# Fitting a minibinder to a charged face of a ribonuclease P protein

How can a small protein grip a surface made largely of charged side chains? The target, the ribonuclease P protein component from a Chloroflexota bacterium, presents arginines in one area and glutamates in another, with only scattered nonpolar groups. Burying such charges costs them their water, so a binder needs suitable partners for them.

Target sequence: MLIDSLNKGTDFNRVRRYGKREKYKFVTLSILSTQNDHFRLGFQISKKIGNAVRRNRIRRQIRHLFYEIFEKIVEQKRIKSLWILIYVSPDIDKVNFRDFRSYLYNYFNLID

Starting minibinder, 64 residues: SEQDAWLILAERYYEALKNLTPEIAREIIAELERFLRENPGASEEIRQSAEKKIAKLRAFLAEN

A model of the two together, with the target as the first chain:
Amino acid sequence: MLIDSLNKGTDFNRVRRYGKREKYKFVTLSILSTQNDHFRLGFQISKKIGNAVRRNRIRRQIRHLFYEIFEKIVEQKRIKSLWILIYVSPDIDKVNFRDFRSYLYNYFNLID
Amino acid sequence: SEQDAWLILAERYYEALKNLTPEIAREIIAELERFLRENPGASEEIRQSAEKKIAKLRAFLAEN
């Protein structure tokens, strides 16, 4: 399973413009199905959340969650490529990450 | 923190999969085992995830 960053540029903008939008509380996803060998994950984290240390901690928490989700997708759905852009709003502290994980499992039809 | 240390280690595991070698696999196994020893209070979810990662790396070593 290979996971890369979705860096600013053409691919980032393609996901932003053409991805399917899904919203869970204060997190918005833009999801684009692709035909390459890589999962890609990109972030738009509001600077209003706090300083760089706090934003990096939030990014790492969400990245880890999606790495675990991608691993399950590969195991259960035989999908090898999704590009996801993740928007994080200032009220992210109101999101319970265990519940967010359960939402993602249900959304992707995954079994824990 | 324990959870922050886990997130960093788990991220290293996923990054290592991009160019996995026997040497890197052994290094990550050692770090995962060290984490489990140093954090006996880690949640069952974290412990199971760490043990699953160790098992996958050991399966890689058996084939390479």

All structures and binding outcomes here are computed predictions, and none was measured in an assay.

The binder's first helix lies along target Arg57, Arg60, Arg63 and His64 and reaches the target's N-terminus. Its third helix faces target Glu68, Glu71, Glu75 and Arg101. Each round makes replacements in the binder and is compared with the running best, initially the starting design.

## Round 1

Together, p.Ile8Leu and p.Lys18Met are predicted to impair binding severely. Binder Ile8 rests against target Arg60, while Lys18 touches target Leu2, hydrogen-bonds to the Ile3 backbone and pairs with target Asp4. Methionine cannot supply those polar bonds, but the variant has no reliable docking to confirm this explanation.

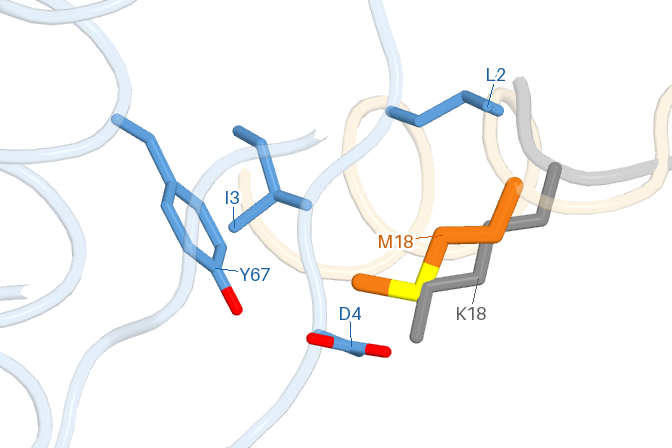
Binder p.Lys18Met near target Leu2, Ile3, Asp4 and Tyr67, with the old side chain gray, the new one orange and target residues blue. In every panel, a dashed line is a polar contact in that particular model; the discussion ignores those that don't recur across predictions.

## Round 2

The pair p.Leu7Ser and p.Lys56Gln ranks far lower, and its placement is uncertain. Serine probably cannot fill leucine's space against target Arg60, Gln61 and His64, and neutral glutamine cannot reproduce lysine's salt bridges to target Glu71 and Glu75.

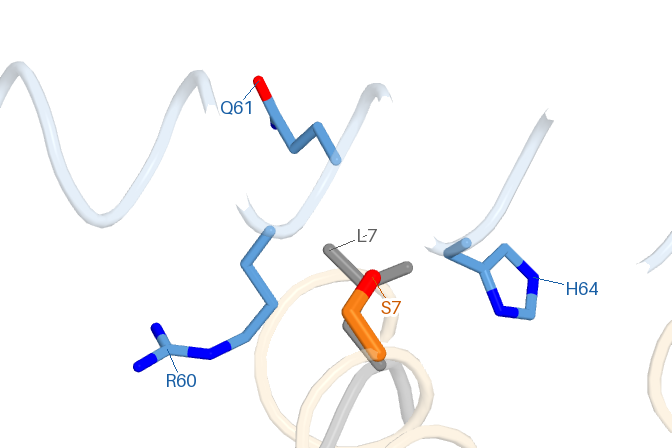
Binder p.Leu7Ser beside target Arg60, Gln61 and His64.

## Round 3

Alone, p.Leu7Ile is predicted to improve binding and becomes the running best. Isoleucine keeps target Arg60 and His64, though not Gln61 in this model, and binder Lys53 gains a salt bridge to target Glu71. Branching closer to the backbone may seat the helix more favorably.

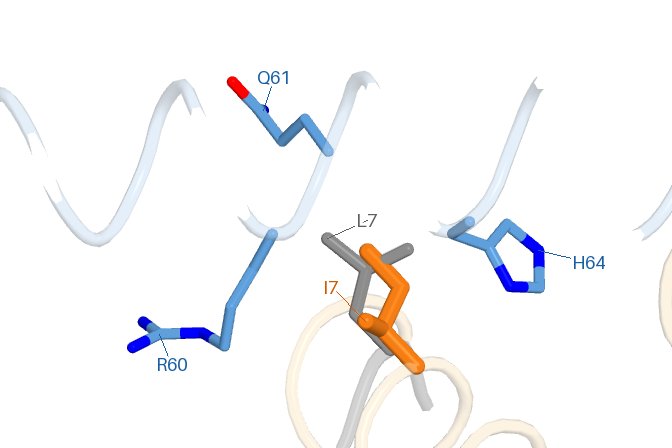
Binder p.Leu7Ile beside target Arg60, Gln61 and His64.

## Round 4

With p.Ile24Leu and p.Lys52Arg, the design outperforms the running best in silico, and both are carried forward. Position 24, in the second helix, makes no lasting target contact with either residue. Arg52, like lysine, pairs with target Glu75 near target Lys72, while binder Glu45 newly nestles against target Arg101. This round cannot apportion the credit.

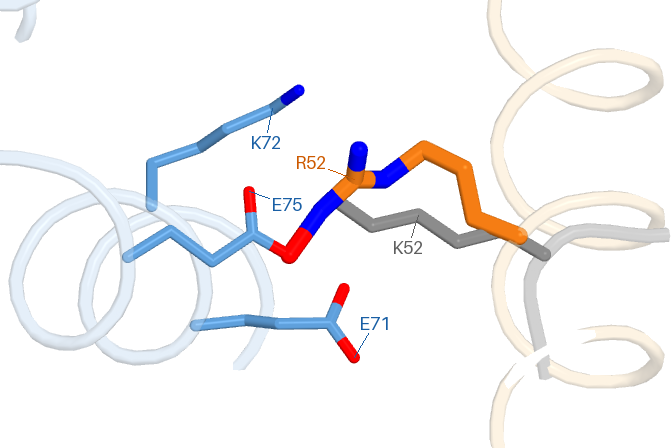
Binder p.Lys52Arg near target Glu71, Lys72 and Glu75.

## Round 5

The charge reversal p.Glu45Lys is predicted to be highly damaging. Glutamate's salt bridge to target Arg101 gives way to neighboring positive charges, and binder Ser49 loses its hydrogen bond to target Glu68. A new pairing of Lys45 with target Asp112 apparently cannot compensate.

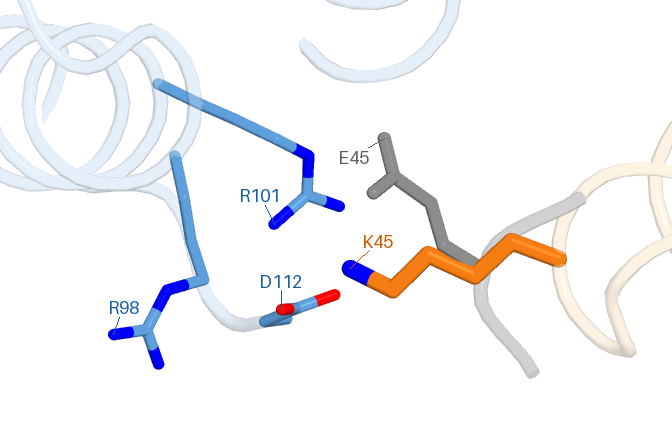
Binder p.Glu45Lys near target Arg98, Arg101 and Asp112.

## Round 6

A variant with p.Ile7Leu and p.Lys18Met is predicted to bind much more weakly. Leucine touches the same residues that Ile7 now does: target Arg60, Gln61 and His64. Met18 lies against target Leu2, Ile3 and His38 but gives up lysine's hydrogen bond and salt bridge. The binder's Glu45 also loses target Arg101, so several losses may contribute.

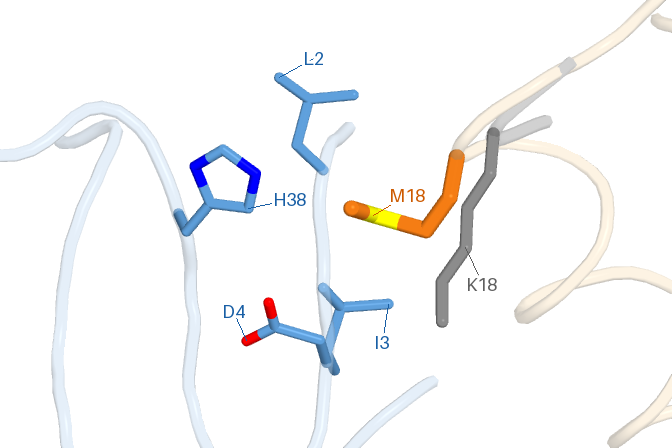
Binder p.Lys18Met near target Leu2, Ile3, Asp4 and His38.

## Round 7

Combining p.Glu11Met, p.Tyr14Asp and p.Lys53Arg ranks far lower, with no dependable bound arrangement. Methionine cannot preserve the salt bridge to target Arg63. Aspartate removes a ring that covers target Met1 and Tyr67 and would put negative charge near target Glu68 and Glu71. Arginine retains the charge with which Lys53 engages those glutamates, but its own effect is unknown.

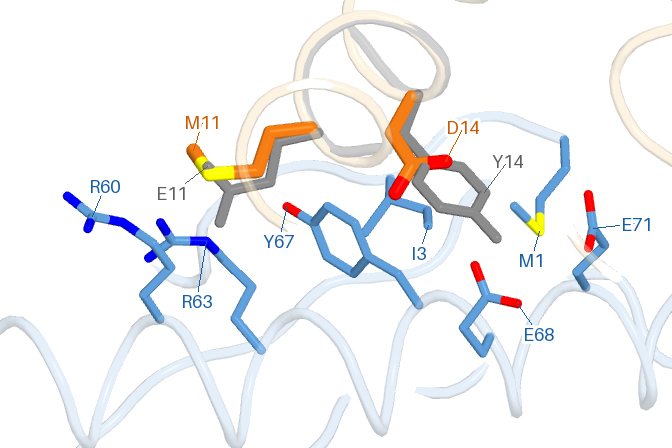
Binder p.Tyr14Asp and p.Glu11Met, overlaid on the earlier pose, near target Met1, Arg60, Arg63, Tyr67, Glu68 and Glu71.

## Round 8

In silico, p.Ala10Leu with p.Lys56Ile underperforms by a wide margin. Alanine only grazes target His64 and Glu68, whereas leucine presses against target Tyr67. Ile56 loses lysine's now faint contact with target Glu71. Binder Tyr14 and Lys18 lose hydrogen bonds to target Glu68 and Ile3, respectively, perhaps because added bulk shifts the helix.

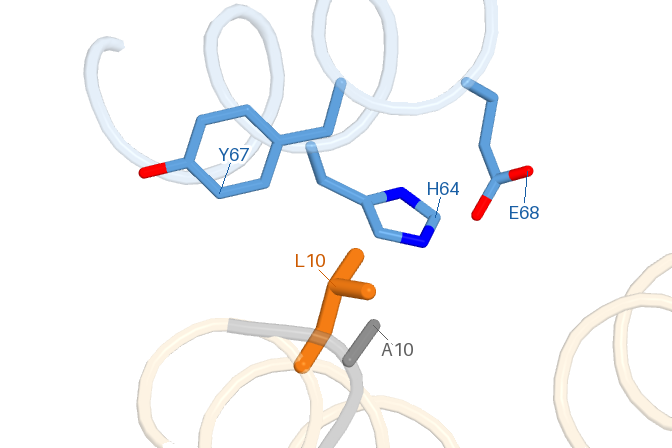
Binder p.Ala10Leu beside target His64, Tyr67 and Glu68.

## Round 9

By itself, p.Glu45Ala is predicted to bind more weakly. Alanine is short and neutral, and both the packing and the salt bridge with target Arg101 disappear. The milder penalty than with lysine suggests that losing attraction costs something and adding repulsion costs more.

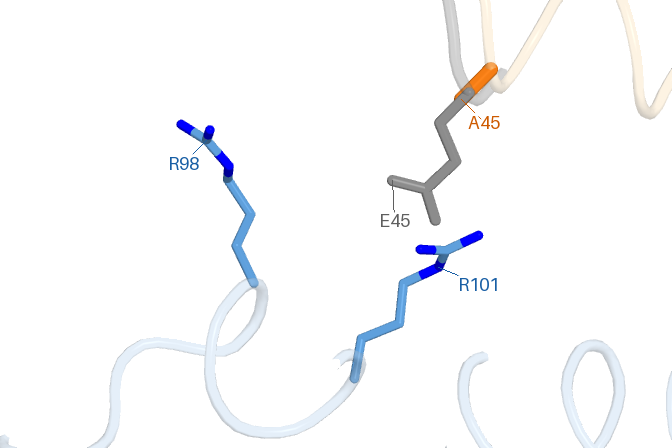
Binder p.Glu45Ala near target Arg98 and Arg101.

## Round 10

Introducing p.Tyr14Phe and p.Lys53Gly is predicted to impair binding greatly, and leaves the docking unresolved. Phenylalanine lacks tyrosine's hydrogen-bonding hydroxyl, while glycine removes lysine's charge and may loosen the third helix. Both original residues engage target Glu68 and Glu71, which would be left short of partners.

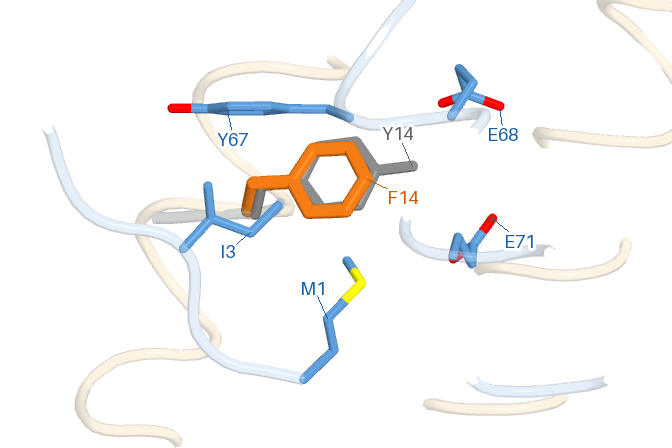
Binder p.Tyr14Phe, overlaid on the earlier pose, near target Met1, Tyr67, Glu68 and Glu71.

## Round 11

The replacements p.Glu11Gln and p.Tyr14Asn rank far lower, without a trustworthy complex. Amides can hydrogen-bond, but glutamine lacks the charge that attracts target Arg63, and asparagine lacks the ring that spans target Met1 and Tyr67. Polarity alone seems insufficient for this pair.

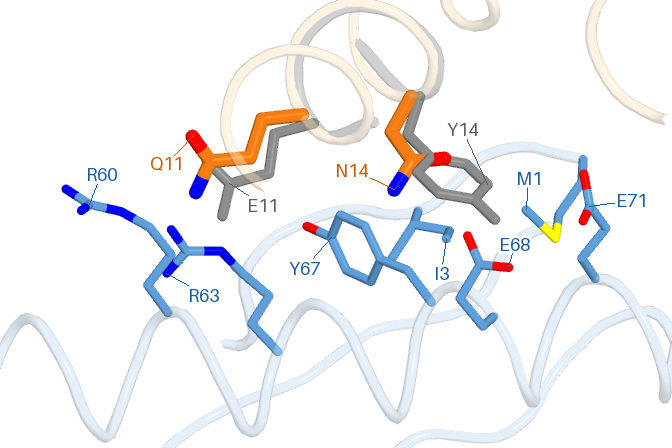
Binder p.Tyr14Asn and p.Glu11Gln, overlaid on the earlier pose, near target Met1, Arg60, Arg63, Tyr67, Glu68 and Glu71.

## Round 12

Pairing p.Asp4Leu with p.Ser49Glu is predicted to be very damaging. Leucine forfeits the salt bridge to target Arg57 and merely brushes target Arg60. Glu49 trades serine's hydrogen bond to target Glu68 for like charge near Glu68 and Glu71. Binder Tyr14 and Lys53 also lose their bonds to Glu68, suggesting wider disruption.

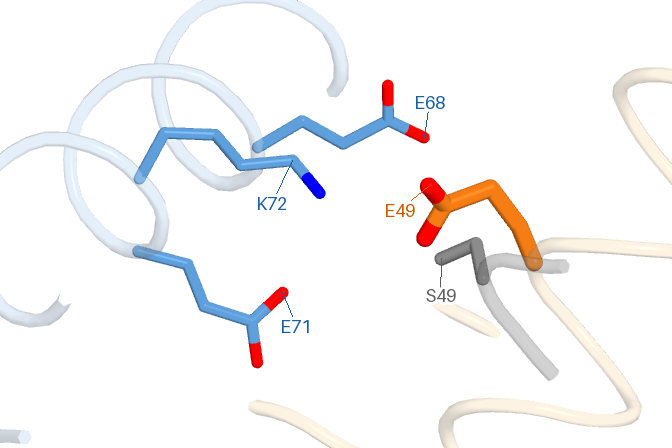
Binder p.Ser49Glu near target Glu68, Glu71 and Lys72.

## Round 13

A design carrying p.Ile7Leu and p.Glu45Lys is predicted to bind far more weakly. Leucine retains isoleucine's partners, although binder Trp6 slips off target His64. Lys45 again confronts target Arg101 with like charge, which may be enough to explain the result, given round 5.

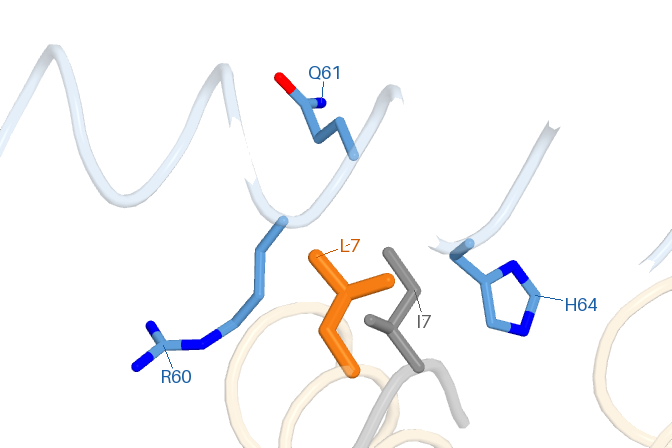
Binder p.Ile7Leu beside target Arg60, Gln61 and His64.

## Round 14

The set p.Ile7Phe, p.Leu17Phe and p.Arg52Phe badly underperforms in silico. Phe7 keeps isoleucine's partners, and Phe17, like leucine, only skims target Met1 and Leu2. Phe52 lies against target Glu71 and Glu75 but cannot form arginine's salt bridge. Covering carboxylates without balancing their charge is a plausible cost.

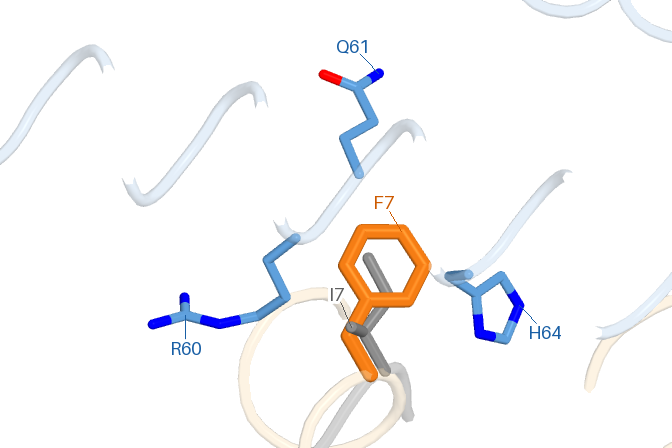
Binder p.Ile7Phe beside target Arg60, Gln61 and His64.

## Round 15

With p.Asp4Glu and p.Lys56Asp, the design ranks far lower. The longer Glu4 still pairs with target Arg57. Asp56 loses lysine's light touch on target Glu71, and binder Tyr14 loses its hydrogen bond to target Glu68. These changes hardly explain so large a drop, though longer-range repulsion between Asp56 and the target's glutamates might.

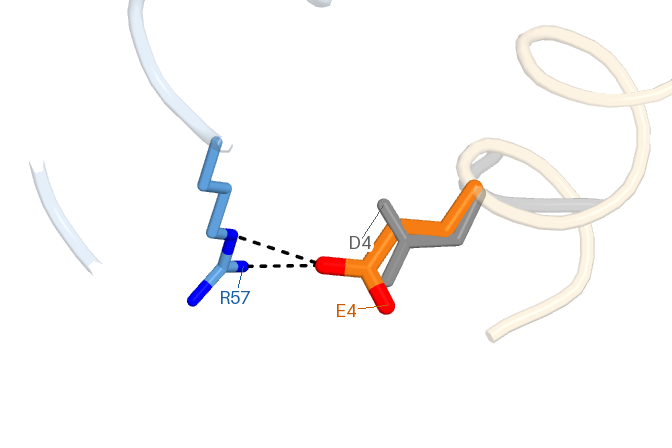
Binder p.Asp4Glu beside target Arg57.

## Round 16

The single replacement p.Ile7Gly is predicted to impair binding severely, and no convincing complex emerges. Glycine offers no side chain to target Arg60, Gln61 and His64 and favors helices poorly, so both packing and helix stability probably suffer.

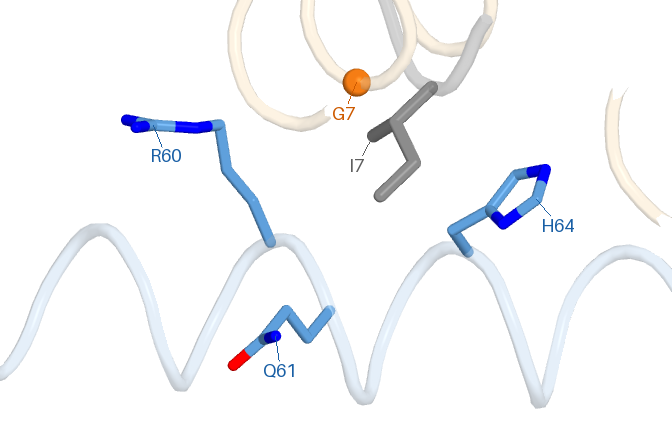
Binder p.Ile7Gly beside target Arg60, Gln61 and His64.

## Round 17

Jointly, p.Glu2Ile, p.Ile8Arg and p.Lys18Arg are predicted to be advantageous, giving a new running best. Position 2 stays clear of the target. Ile8 has by now no stable contact, whereas Arg8 leans on target Arg60 despite their like charge, as arginines sometimes do by stacking. Arg18 keeps the bonds to target Ile3 and Asp4 but leaves Leu2, and binder Tyr14 loses target Glu71. The contacts do not single out a cause.

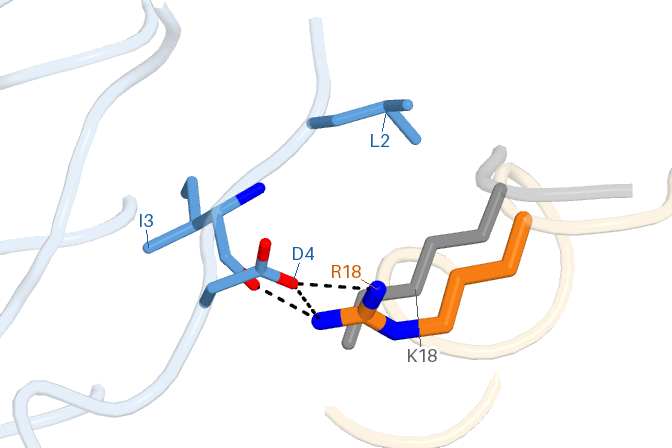
Binder p.Lys18Arg near target Leu2, Ile3 and Asp4.

## Round 18

The combination p.Asp4Tyr, p.Arg18Ile and p.Arg52Asp ranks far lower and cannot be placed reliably. Each replacement removes a charge that forms a salt bridge, to target Arg57, Asp4 and Glu75 respectively. Asp52 would probably also repel Glu75.

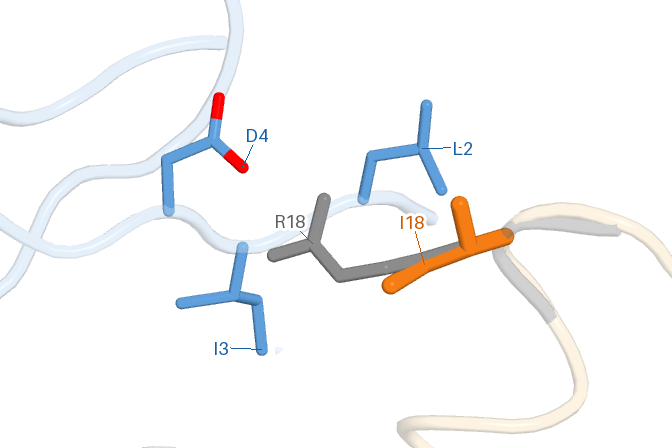
Binder p.Arg18Ile, overlaid on the earlier pose, near target Leu2, Ile3 and Asp4.

## Round 19

Reverting with p.Arg52Lys is predicted to bind more weakly. Lysine still pairs with target Glu75 near Lys72. Binder Tyr14 regains a hydrogen bond to target Glu71, while Trp6 loses one to target His64. This isolated comparison favors arginine, perhaps for its longer reach and broader hydrogen-bonding group.

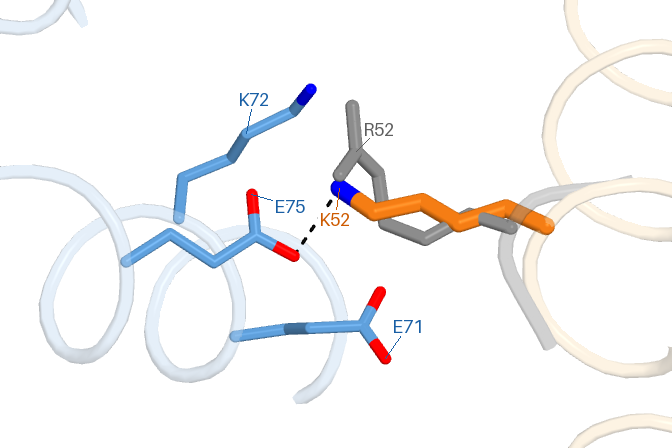
Binder p.Arg52Lys near target Glu71, Lys72 and Glu75.

## What the predictions favor

The best design overall comes from round 17 and carries p.Glu2Ile, p.Leu7Ile, p.Ile8Arg, p.Lys18Arg, p.Ile24Leu and p.Lys52Arg. It ranks far higher than the start, with a confidently modelled interface.

Final sequence: SIQDAWIRLAERYYEALRNLTPELAREIIAELERFLRENPGASEEIRQSAERKIAKLRAFLAEN

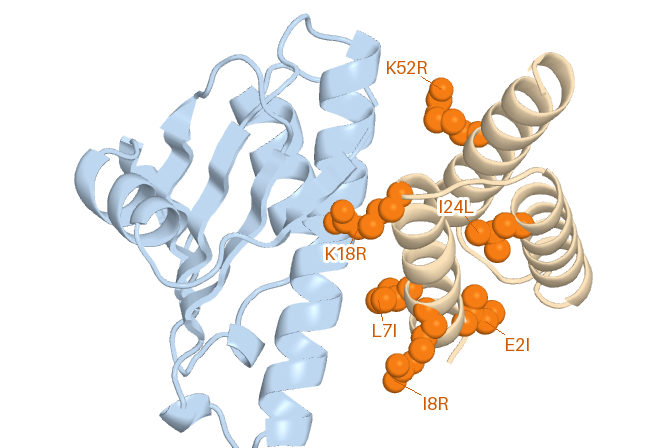
The final complex, with the target pale blue, the binder pale orange and side chains that differ from the start as orange spheres.

Single replacements give the clearest guidance. The predictions favor isoleucine at binder position 7 against target Arg60, Gln61 and His64, glutamate at 45 against target Arg101, and arginine at 52 against target Glu75.

Contacts and combined replacements support the rest less directly. On the first helix, the models favor acids at 4 and 11 for target Arg57, Arg60 and Arg63, and a positive hydrogen-bond donor at 18 for the target's Ile3 backbone and Asp4. Binder Trp6 meets target His64, and Tyr14 offers a ring to target Met1 and Tyr67 and a hydroxyl to Glu68. On the third helix, Ser49, Lys53 and Lys56 complement target Glu68 and Glu71.

The predictions argue against emptying position 7, putting positive charge at 45, adding acids opposite the target's glutamates, and trading salt bridges for hydrophobic bulk. They favor compact nonpolar packing flanked by well-matched charges.